# Editing a nanobody against a clostridial L-dopachrome isomerase

Target, L-dopachrome isomerase from Clostridia (possibly one domain): MPYINLKTTKKVSDEKCEAIKTAFGKAIETFPGKTEAWLMVGIDDGARLWFKGDASSDSAIVDVELLGTTTNEYAEKMTAVVCDILNRELEISPDRIYVKYREYDKWGWNGQNF

Starting nanobody, numbered sequentially along the chain: QVQLVETGGGLVQAGGSLRLSCVASGGTYKITYMGWFRQAPGKERDFVAGINFRFDFIYYQDSVKGRFTISRDNAKNTVYLQMNSLKPEDTAVYYCKALYSSRKYGLPFADVWGRGTLVTVSS

Modelled complex:
Amino acid sequence: MPYINLKTTKKVSDEKCEAIKTAFGKAIETFPGKTEAWLMVGIDDGARLWFKGDASSDSAIVDVELLGTTTNEYAEKMTAVVCDILNRELEISPDRIYVKYREYDKWGWNGQNF
Amino acid sequence: QVQLVETGGGLVQAGGSLRLSCVASGGTYKITYMGWFRQAPGKERDFVAGINFRFDFIYYQDSVKGRFTISRDNAKNTVYLQMNSLKPEDTAVYYCKALYSSRKYGLPFADVWGRGTLVTVSS
């Protein structure tokens, strides 16, 4: 049960949203047992973000949330994939991208918890 | 400074094949990613295929998956794009892109583009 949210200064066209959603669907498989079948993707474009006090260049922060646990090694691989995706689709420099990870031990769906 | 040179473009009939090459040269640098993009007349530049050099992840746009194969030669800082079963809609200028850092500095990352090579697929 994963969730990926992209928040970025970039305005993202519908076509690029679809490309990123599809790419994140493949990328979530970096974590064993995670698939697009349970993935929720959010995209918050045109956001007011300052990184290092600066907004003159585009930036992004990506929140990767998982039911269960993961390792530093899988997260590092996911960070690389996410940066490659955002650079190729949105031309955001990797040095202006944060990717953060949160593990959850409780997750609800369809009126119940897993 | 890193320079990219694409070769292998040309005219081919639909159903044919071409192999593009991109050679990265210049200075001290560590390439972390190389990829191919294409731009048809009047359209924005679109991603085609790429390789993450750190983890050897390979990425394809869905429309080319199964027809195109990206590969690299580690010793030469070279990537290849084997394009099979070409269609008229594959007609575009193909650009190589690299992400790199100077080995002296490690950071920040910079990107560089090649000048492009024209691929024309006739019906």
């Amino acid at each position: 049960m994963p969730y990926i949210n992209l928040k970025t200064t970039k305005k993202v066209s519908d076509e690029k949203c679809e490309a990123i959603k599809t790419a994140f669907g493949k990328a979530i498989e970096t974590f064993p047992g995670k698939t697009e079948a349970w993935l929720m993707v959010g995209i918050d474009d045109g956001a007011r973000l300052w990184f290092k006090g600066d907004a003159s260049s585009d930036s992004a922060i990506v929140d990767v949330e998982l039911l269960g646990t993961t390792t530093n090694e899988y997260a590092e691989k996911m960070t690389a994939v996410v940066c490659d995706i955002l650079n190729r689709e949105l031309e955001i420099s990797p040095d202006r991208i944060y990717v953060k990870y949160r593990e959850y031990d409780k997750w609800g769906w369809n009126g119940q918890n897993f | 400074q890193v320079q990219l040179v694409e070769t292998g473009g040309g005219l081919v009939q639909a159903g044919g094949s071409l192999r593009l090459s991109c050679v990265a040269s210049g200075g001290t640098y560590k390439i972390t990613y190389m990829g191919w993009f294409r731009q048809a007349p009047g359209k924005e530049r679109d991603f085609v295929a790429g390789i993450n050099f750190r983890f050897d992840f390979i990425y394809y746009q869905d429309s080319v998956k199964g027809r195109f194969t990206i590969s690299r030669d580690n010793a030469k800082n070279t990537v290849y794009l084997q394009m099979n079963s070409l269609k008229p809609e594959d007609t575009a200028v193909y650009y190589c892109k690299a992400l790199y850092s100077s080995r002296k500095y490690g950071l920040p990352f910079a990107d560089v583009w090649g000048r492009g090579t024209l691929v024309t697929v006739s019906s």

All structures and binding outcomes here were computed, and none was tested by experiment.

## Y33N/L99P/P108L

Predicted affinity fell sharply with Y33N/L99P/P108L. In the nanobody's CDR1, Y33 had packed against target D84, and the smaller asparagine made a hydrogen bond there instead. In CDR3, proline kept little of L99's contact with target N87, and L108 lost a faint contact with target D95. The new bond apparently could not repay the lost packing, and the starting sequence remained the working design.

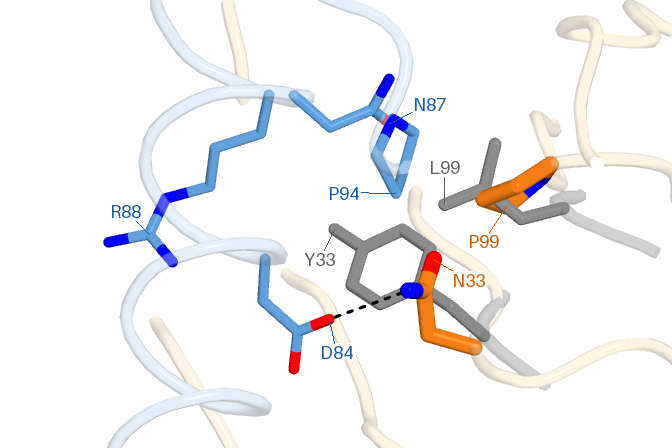
Y33N and L99P near target D84, N87, R88 and P94, with old side chains in gray, new ones in orange and target residues in blue. Each close-up shows one of several predicted models, with close polar atoms joined by dashes; the description keeps to bonds found in a majority of the models.

## F55Y/Y59R/L99V

The F55Y/Y59R/L99V variant was a far poorer predicted binder, with no reliable placement on the target. In CDR2, F55 had lain against target E76, K77 and A80, while Y59 had hydrogen-bonded to target D84 and packed against D84 and R88. Arginine at 59 may have been repelled by R88, and valine may have been too short to reach target N87. The edits were discarded.

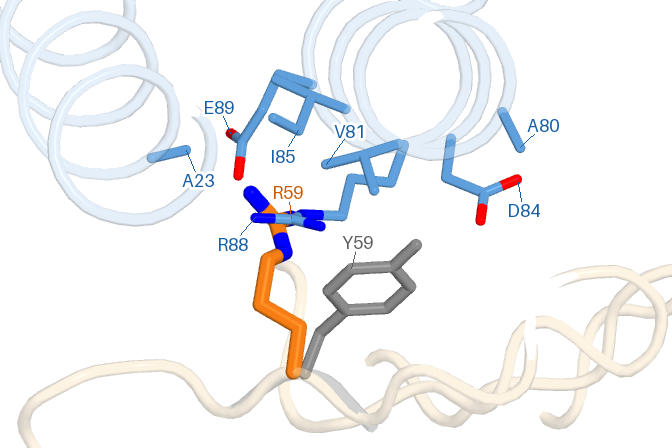
Y59R laid onto the earlier pose, among target residues including V81, D84 and R88.

## N52P/F55I/F109P

N52P/F55I/F109P was predicted to be severely damaging and was also dropped. No convincing complex emerged. Proline could not reproduce the side-chain hydrogen bond from N52 in CDR2 to target D84. The other edits removed the rings that had covered target A80 and, from CDR3, target P94, so three contact points were disturbed at once.

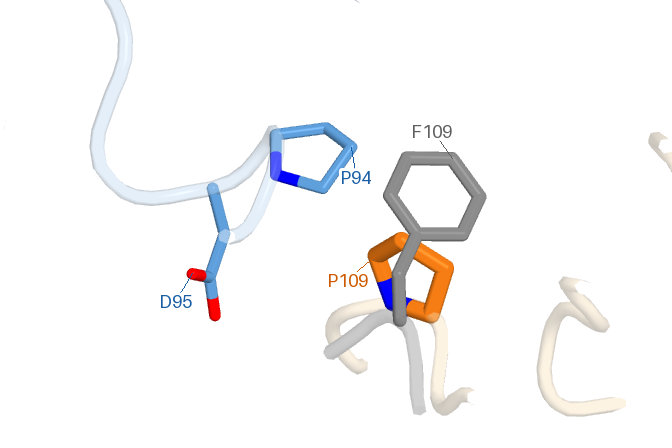
F109P laid onto the earlier pose, beside target P94 and D95.

## Y59L/P108E/F109Y

With Y59L/P108E/F109Y, predicted affinity decreased greatly and the binding mode became uncertain. Leucine lacked the hydroxyl that Y59 had offered target D84. Glutamate put a negative charge where P108 had grazed the acidic target D95, and tyrosine enlarged the ring against target P94. Any of these could have contributed, and none was kept.

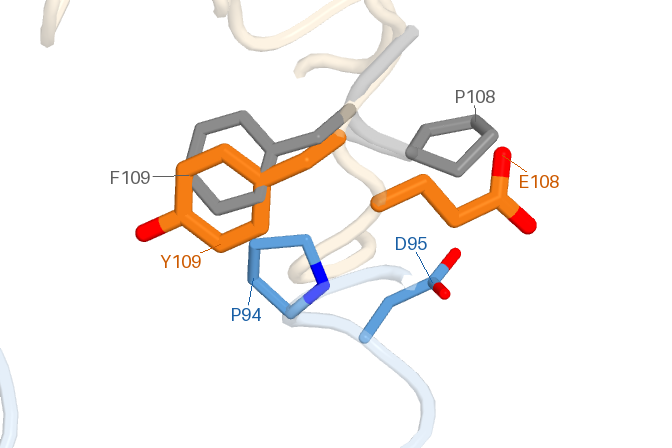
F109Y and P108E beside target P94 and D95.

## Y33L/F55V/P108E

Y33L/F55V/P108E gave a much poorer predicted binder, again without a dependable pose. Aliphatic side chains replaced the rings against target D84 and A80, and glutamate again risked repulsion from target D95. Valine was probably too small to span target E76, K77 and A80 as F55 had. The working design was unchanged.

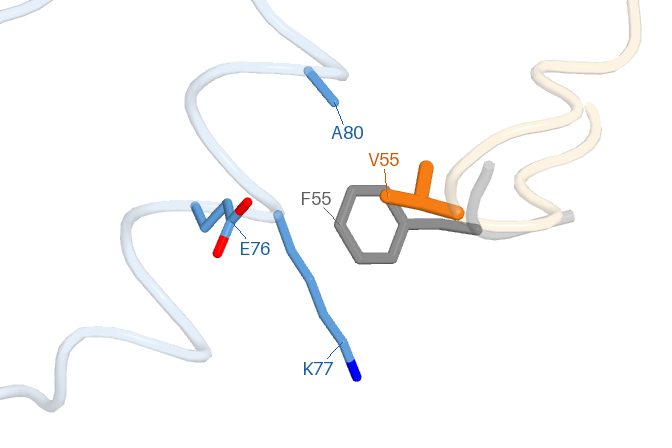
F55V beside target E76, K77 and A80.

## L107F/F109T

Predicted affinity increased with L107F/F109T, which became the working design. Position 107 in CDR3 had no lasting target contact before or after. F109 had packed only against target P94, whereas threonine packed against both P94 and D95 and hydrogen-bonded to D95 through the backbone. Nanobody L99 also reached P94. A smaller residue at 109 may have let the two loops fit more closely, although its effect was not separated from that of L107F.

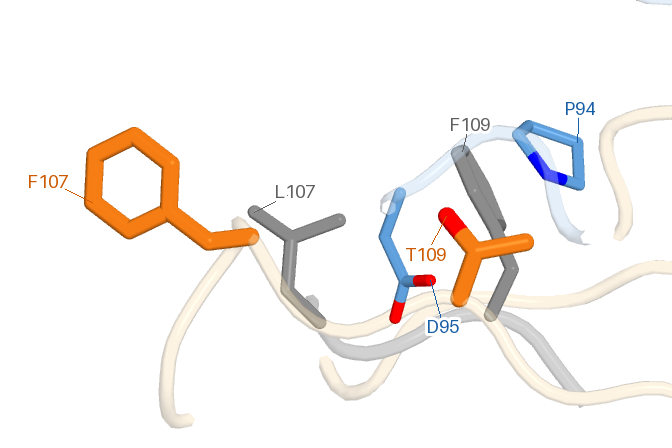
F109T and L107F with target P94 and D95.

## Y33P/F107Y/P108Y

Y33P/F107Y/P108Y was predicted to be highly damaging and was not retained. Proline gave up Y33's packing against target D84, and nanobody L99 lost its packing against target N87. The two new CDR3 tyrosines only brushed target D95, which seemed poor compensation for losing contact with the target helix.

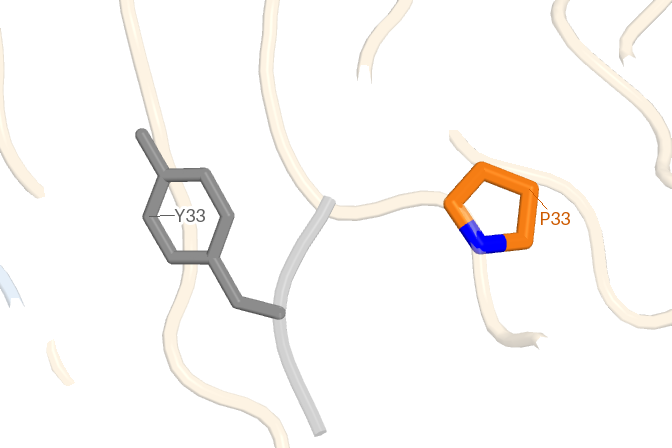
Y33P with the old binder laid onto the new pose, where no target residue is near enough to be drawn.

## N52S/F55T/K97L

Predicted affinity fell steeply for N52S/F55T/K97L, which could not be placed with confidence. Serine shortened the side chain bonded to target D84, and threonine removed the ring over target A80. Leucine could not replace the hydrogen bond from K97 in CDR3 to target N87. All three edits were set aside.

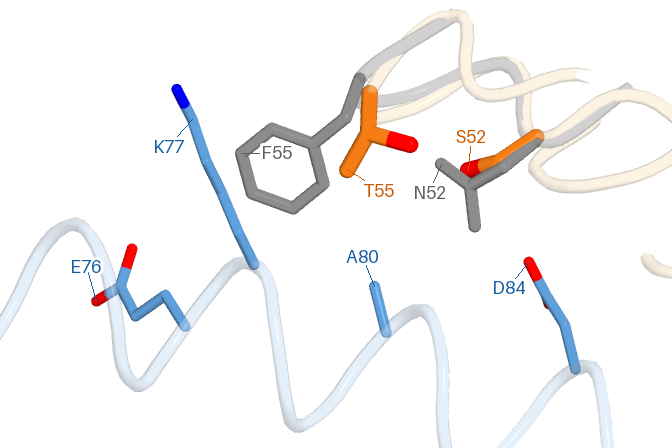
N52S and F55T laid onto the earlier pose, with target E76, K77, A80 and D84.

## R54G/F55Y/F57L

The R54G/F55Y/F57L variant was a much poorer predicted binder and was rejected. Glycine abolished the salt bridge from R54 to target E76. Y55 still packed against target K77 and A80 but lost E76, while L57 kept target K77 and lost V81. CDR2 thus held less of the helix, which probably explained the decline.

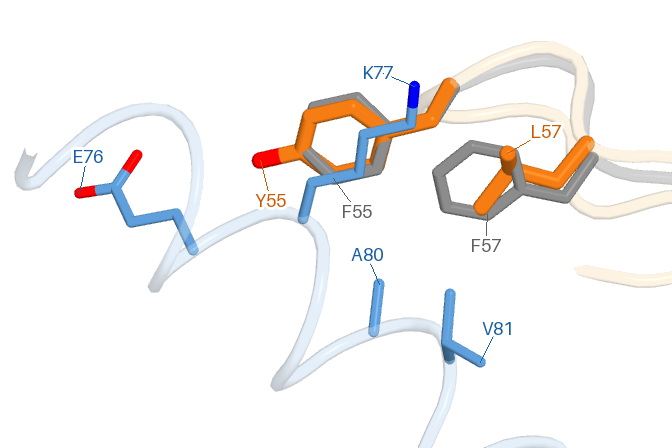
F55Y and F57L against target E76, K77, A80 and V81.

## R54Y/T109Y

R54Y/T109Y was predicted to be very damaging, and no credible pose was found. Tyrosine at 54 removed the charge paired with target E76. At 109 it returned a bulky ring to the spot where threonine had fitted against target P94 and D95, possibly crowding that loop. The working design kept R54 and T109.

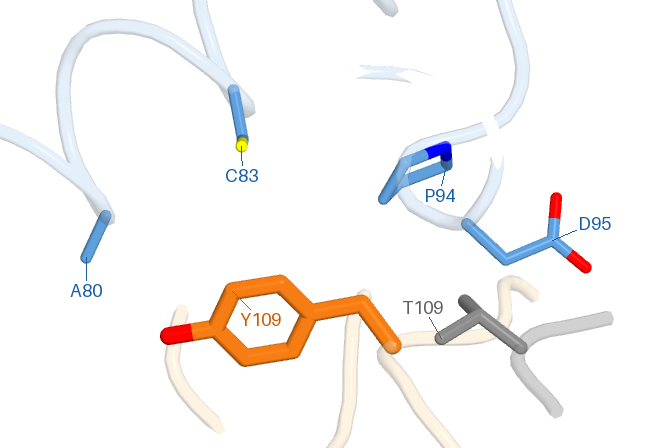
T109Y with target A80, C83, P94 and D95.

## F57V/G106R/D111Q

Predicted affinity rose with F57V/G106R/D111Q, and all three edits entered the working design. Valine kept the hydrophobic contact with target V81 while releasing K77. In CDR3, Q111 formed a hydrogen bond to target N87 that aspartate had not made, and position 106 stayed out of steady contact.

Nanobody Y59 gained packing against target R88, but L99 lost target P94 and T109 lost its backbone bond to target D95. The new amide bond may have helped, as may a more positive charge facing acidic target residues, but no edit was isolated.

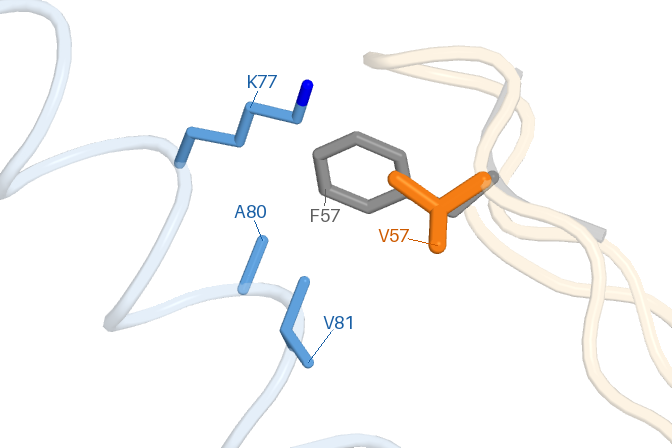
F57V beside target K77, A80 and V81.

## N52R/Y59F/L99F

N52R/Y59F/L99F made a far poorer predicted binder with no well-defined pose, and was discarded. Both CDR2 hydrogen bonds to target D84 were affected: phenylalanine lacked Y59's hydroxyl, and arginine, despite its complementary charge, may have been too long for N52's place. F99 also added bulk where leucine had met target N87.

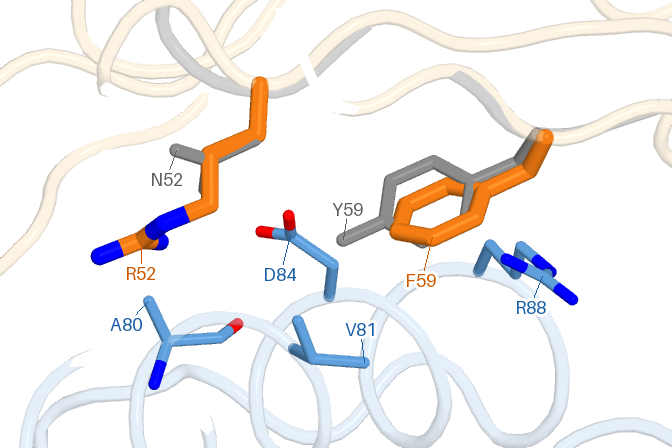
Y59F and N52R laid onto the earlier pose, with target A80, V81, D84 and R88.

## N52E/V57G/P108A

A large decrease in predicted affinity followed N52E/V57G/P108A, and the placement was again unreliable. Glutamate replaced a hydrogen-bond donor with a like charge beside target D84, and glycine removed the side chain against target V81. These seemed likelier causes than P108A, since the proline had only grazed target D95. Nothing was carried forward.

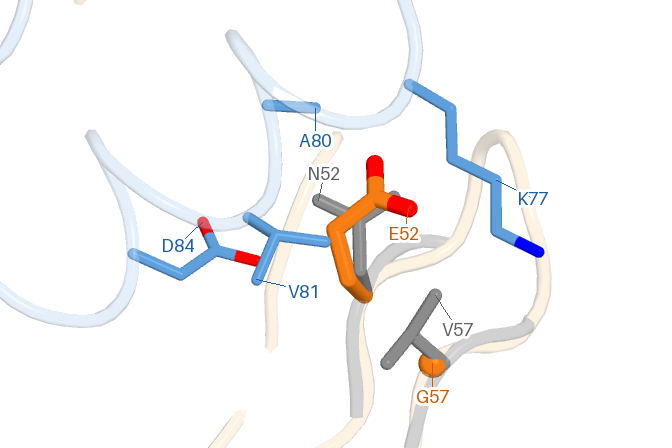
N52E and V57G laid onto the earlier pose, with target K77, A80, V81 and D84.

## L99P/S101T/P108R

Predicted affinity fell markedly with L99P/S101T/P108R. The nanobody shifted on the target and made several new contacts. P99 packed against target P94 as well as N87, the previously uninvolved position 101 hydrogen-bonded to target D95, and R108 lightly touched target S57 instead of D95.

Nanobody K97 traded its hydrogen bond to target N87 for a salt bridge with target E91, and Y59 lost its packing against target R88. The new contacts apparently did not offset the altered fit, so the working design stood.

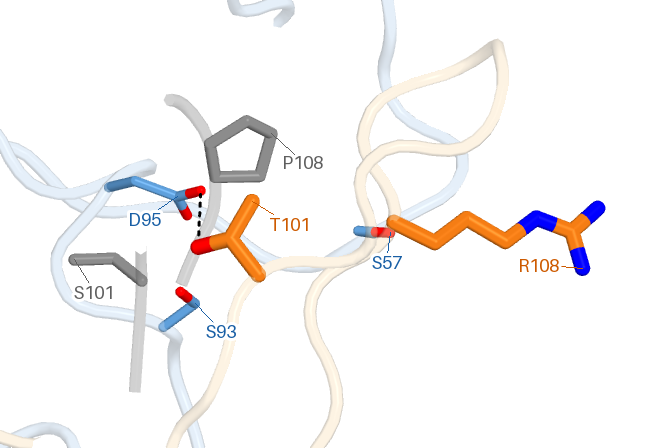
P108R and S101T with the old binder laid onto the new pose, near target S57, S93 and D95.

## Y33L/R54K/P108Y

Y33L/R54K/P108Y was a poorer predicted binder and was not adopted. Leucine still packed against target D84, lysine preserved the salt bridge to target E76, and position 108 still just touched target D95. Nanobody T109 even regained its backbone bond to D95. The contacts did not explain the loss, though leucine may have covered D84 less well than a flat ring.

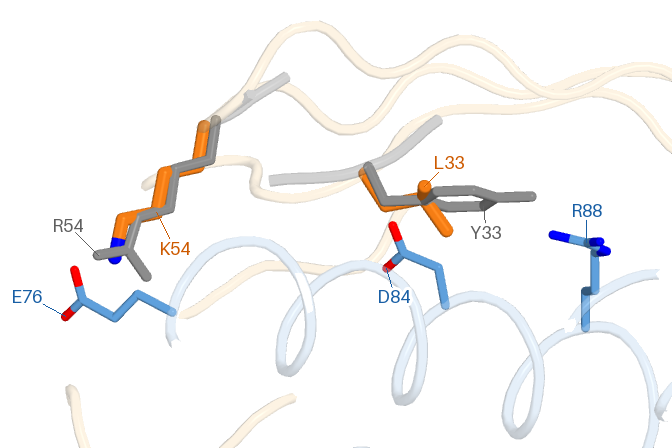
Y33L and R54K with target E76, D84 and R88.

## R54K/Y105N/P108I

R54K/Y105N/P108I was predicted to be advantageous and became the working design. This time K54 made only slight contact with target E76, suggesting that the salt bridge was dispensable. In CDR3, position 105 had no persistent contact before or after, and I108, like proline, only skimmed target D95.

The gains lay elsewhere. Nanobody V57 packed against target K77, and T109 both packed against target D95 and restored its backbone bond there, although Y59 lost target R88. The CDR3 edits may have acted indirectly by reshaping the loop.

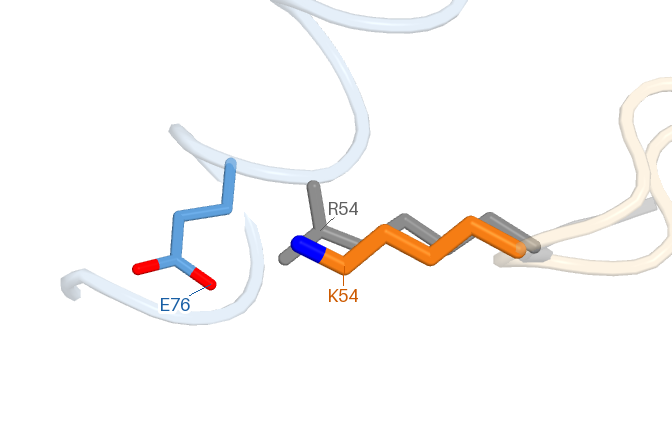
R54K beside target E76.

## Y33F/D56G/L99N

Predicted affinity decreased with Y33F/D56G/L99N, and the edits were dropped. F33 kept the packing against target D84, and position 56 in CDR2 remained out of steady contact. Asparagine exchanged L99's packing against target N87 and P94 for a hydrogen bond to N87.

Nanobody Q111 renewed its bond to target N87, but framework D62 lost its salt bridge with target K26. T109 lost its packing against target P94 and swapped its backbone bond to target D95 for another hydrogen bond. The added polar contacts seemed not to make up for these losses.

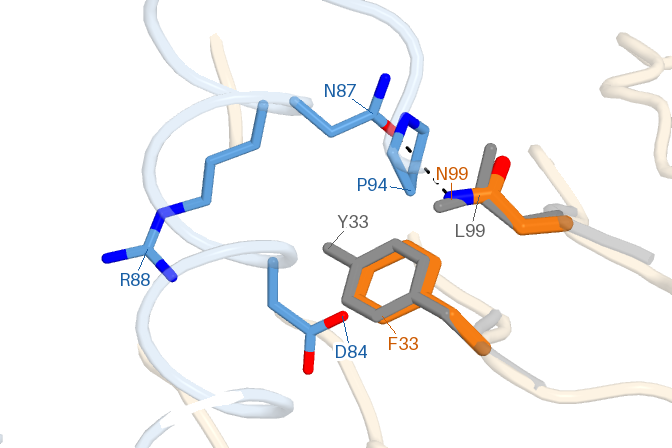
L99N and Y33F with target D84, N87, R88 and P94.

## T32N/Y33F/S102P

T32N/Y33F/S102P was predicted to be tolerated, with essentially no change, so the working design stayed. Positions 32 in CDR1 and 102 in CDR3 made no stable target contact with either residue, and F33 packed against target D84 as tyrosine had. The hydroxyl at 33 therefore appeared unnecessary, which pointed to D56G or L99N as the likelier cause of the preceding variant's decline.

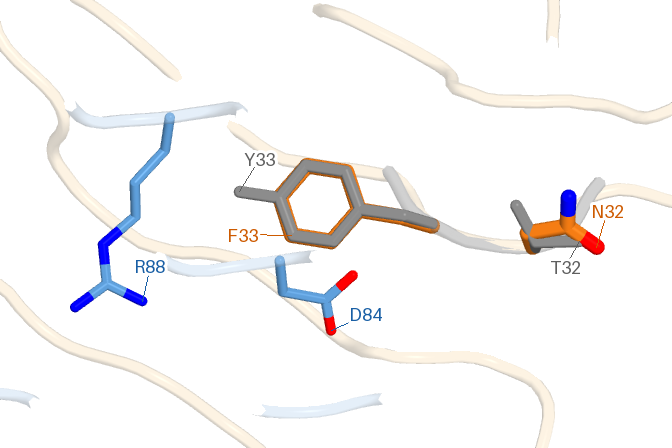
Y33F and T32N near target D84 and R88.

## Y59I/Q111Y

Predicted affinity fell drastically with Y59I/Q111Y, leaving no trustworthy pose, and neither edit was kept. Isoleucine removed both the ring and the hydroxyl that Y59 had presented to target D84. Q111 had by then only a marginal contact with target N87, so Y59I was the likelier cause, although the bulk of Y111 could also have interfered.

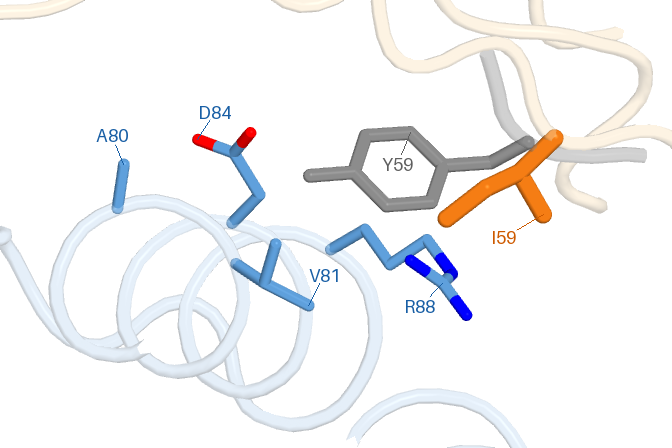
Y59I with target A80, V81, D84 and R88.

## The resulting design

The best design came from R54K/Y105N/P108I and also carried L107F/F109T and F57V/G106R/D111Q. It was a far better predicted binder than the starting nanobody, and its interface was modelled with confidence.

Its sequence: QVQLVETGGGLVQAGGSLRLSCVASGGTYKITYMGWFRQAPGKERDFVAGINFKFDVIYYQDSVKGRFTISRDNAKNTVYLQMNSLKPEDTAVYYCKALYSSRKNRFITAQVWGRGTLVTVSS

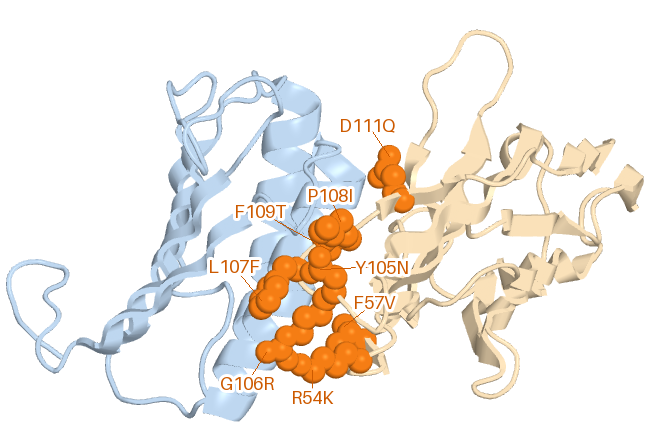
The whole complex, with the target in pale blue, the nanobody in pale orange and side chains that differ from the start as orange spheres.

## What the target wants from a binder

The predictions favored a close fit around target D84, with hydrogen bonds from nanobody N52 and Y59 and an aromatic ring, tyrosine or phenylalanine, at 33. They also favored F55 across target E76, K77 and A80, and the compact hydrophobic V57 against target K77 and V81. Nanobody framework residues F37 and F47 packed against target R88, and D62 paired with target K26 despite the like charge of nearby K65, but none of these four was varied.

In CDR3, the favored arrangement had K97 donating a hydrogen bond to target N87, the hydrophobic L99 covering target N87 and P94, and the small T109 against target P94 and D95. Improved variants also changed peripheral CDR3 positions 105 to 108, and lysine could stand at 54 without a firm salt bridge.

The predictions argued against replacing N52, F55 or Y59, since every variant that did so was a far poorer predicted binder. They also disfavored non-aromatic residues at 33, substitutes for L99, tyrosine or proline at 109, and glutamate near target D84 or D95. Because edits always came in groups, these preferences are inferences, and the recurring one was to preserve existing packing rather than trade it for an extra polar contact.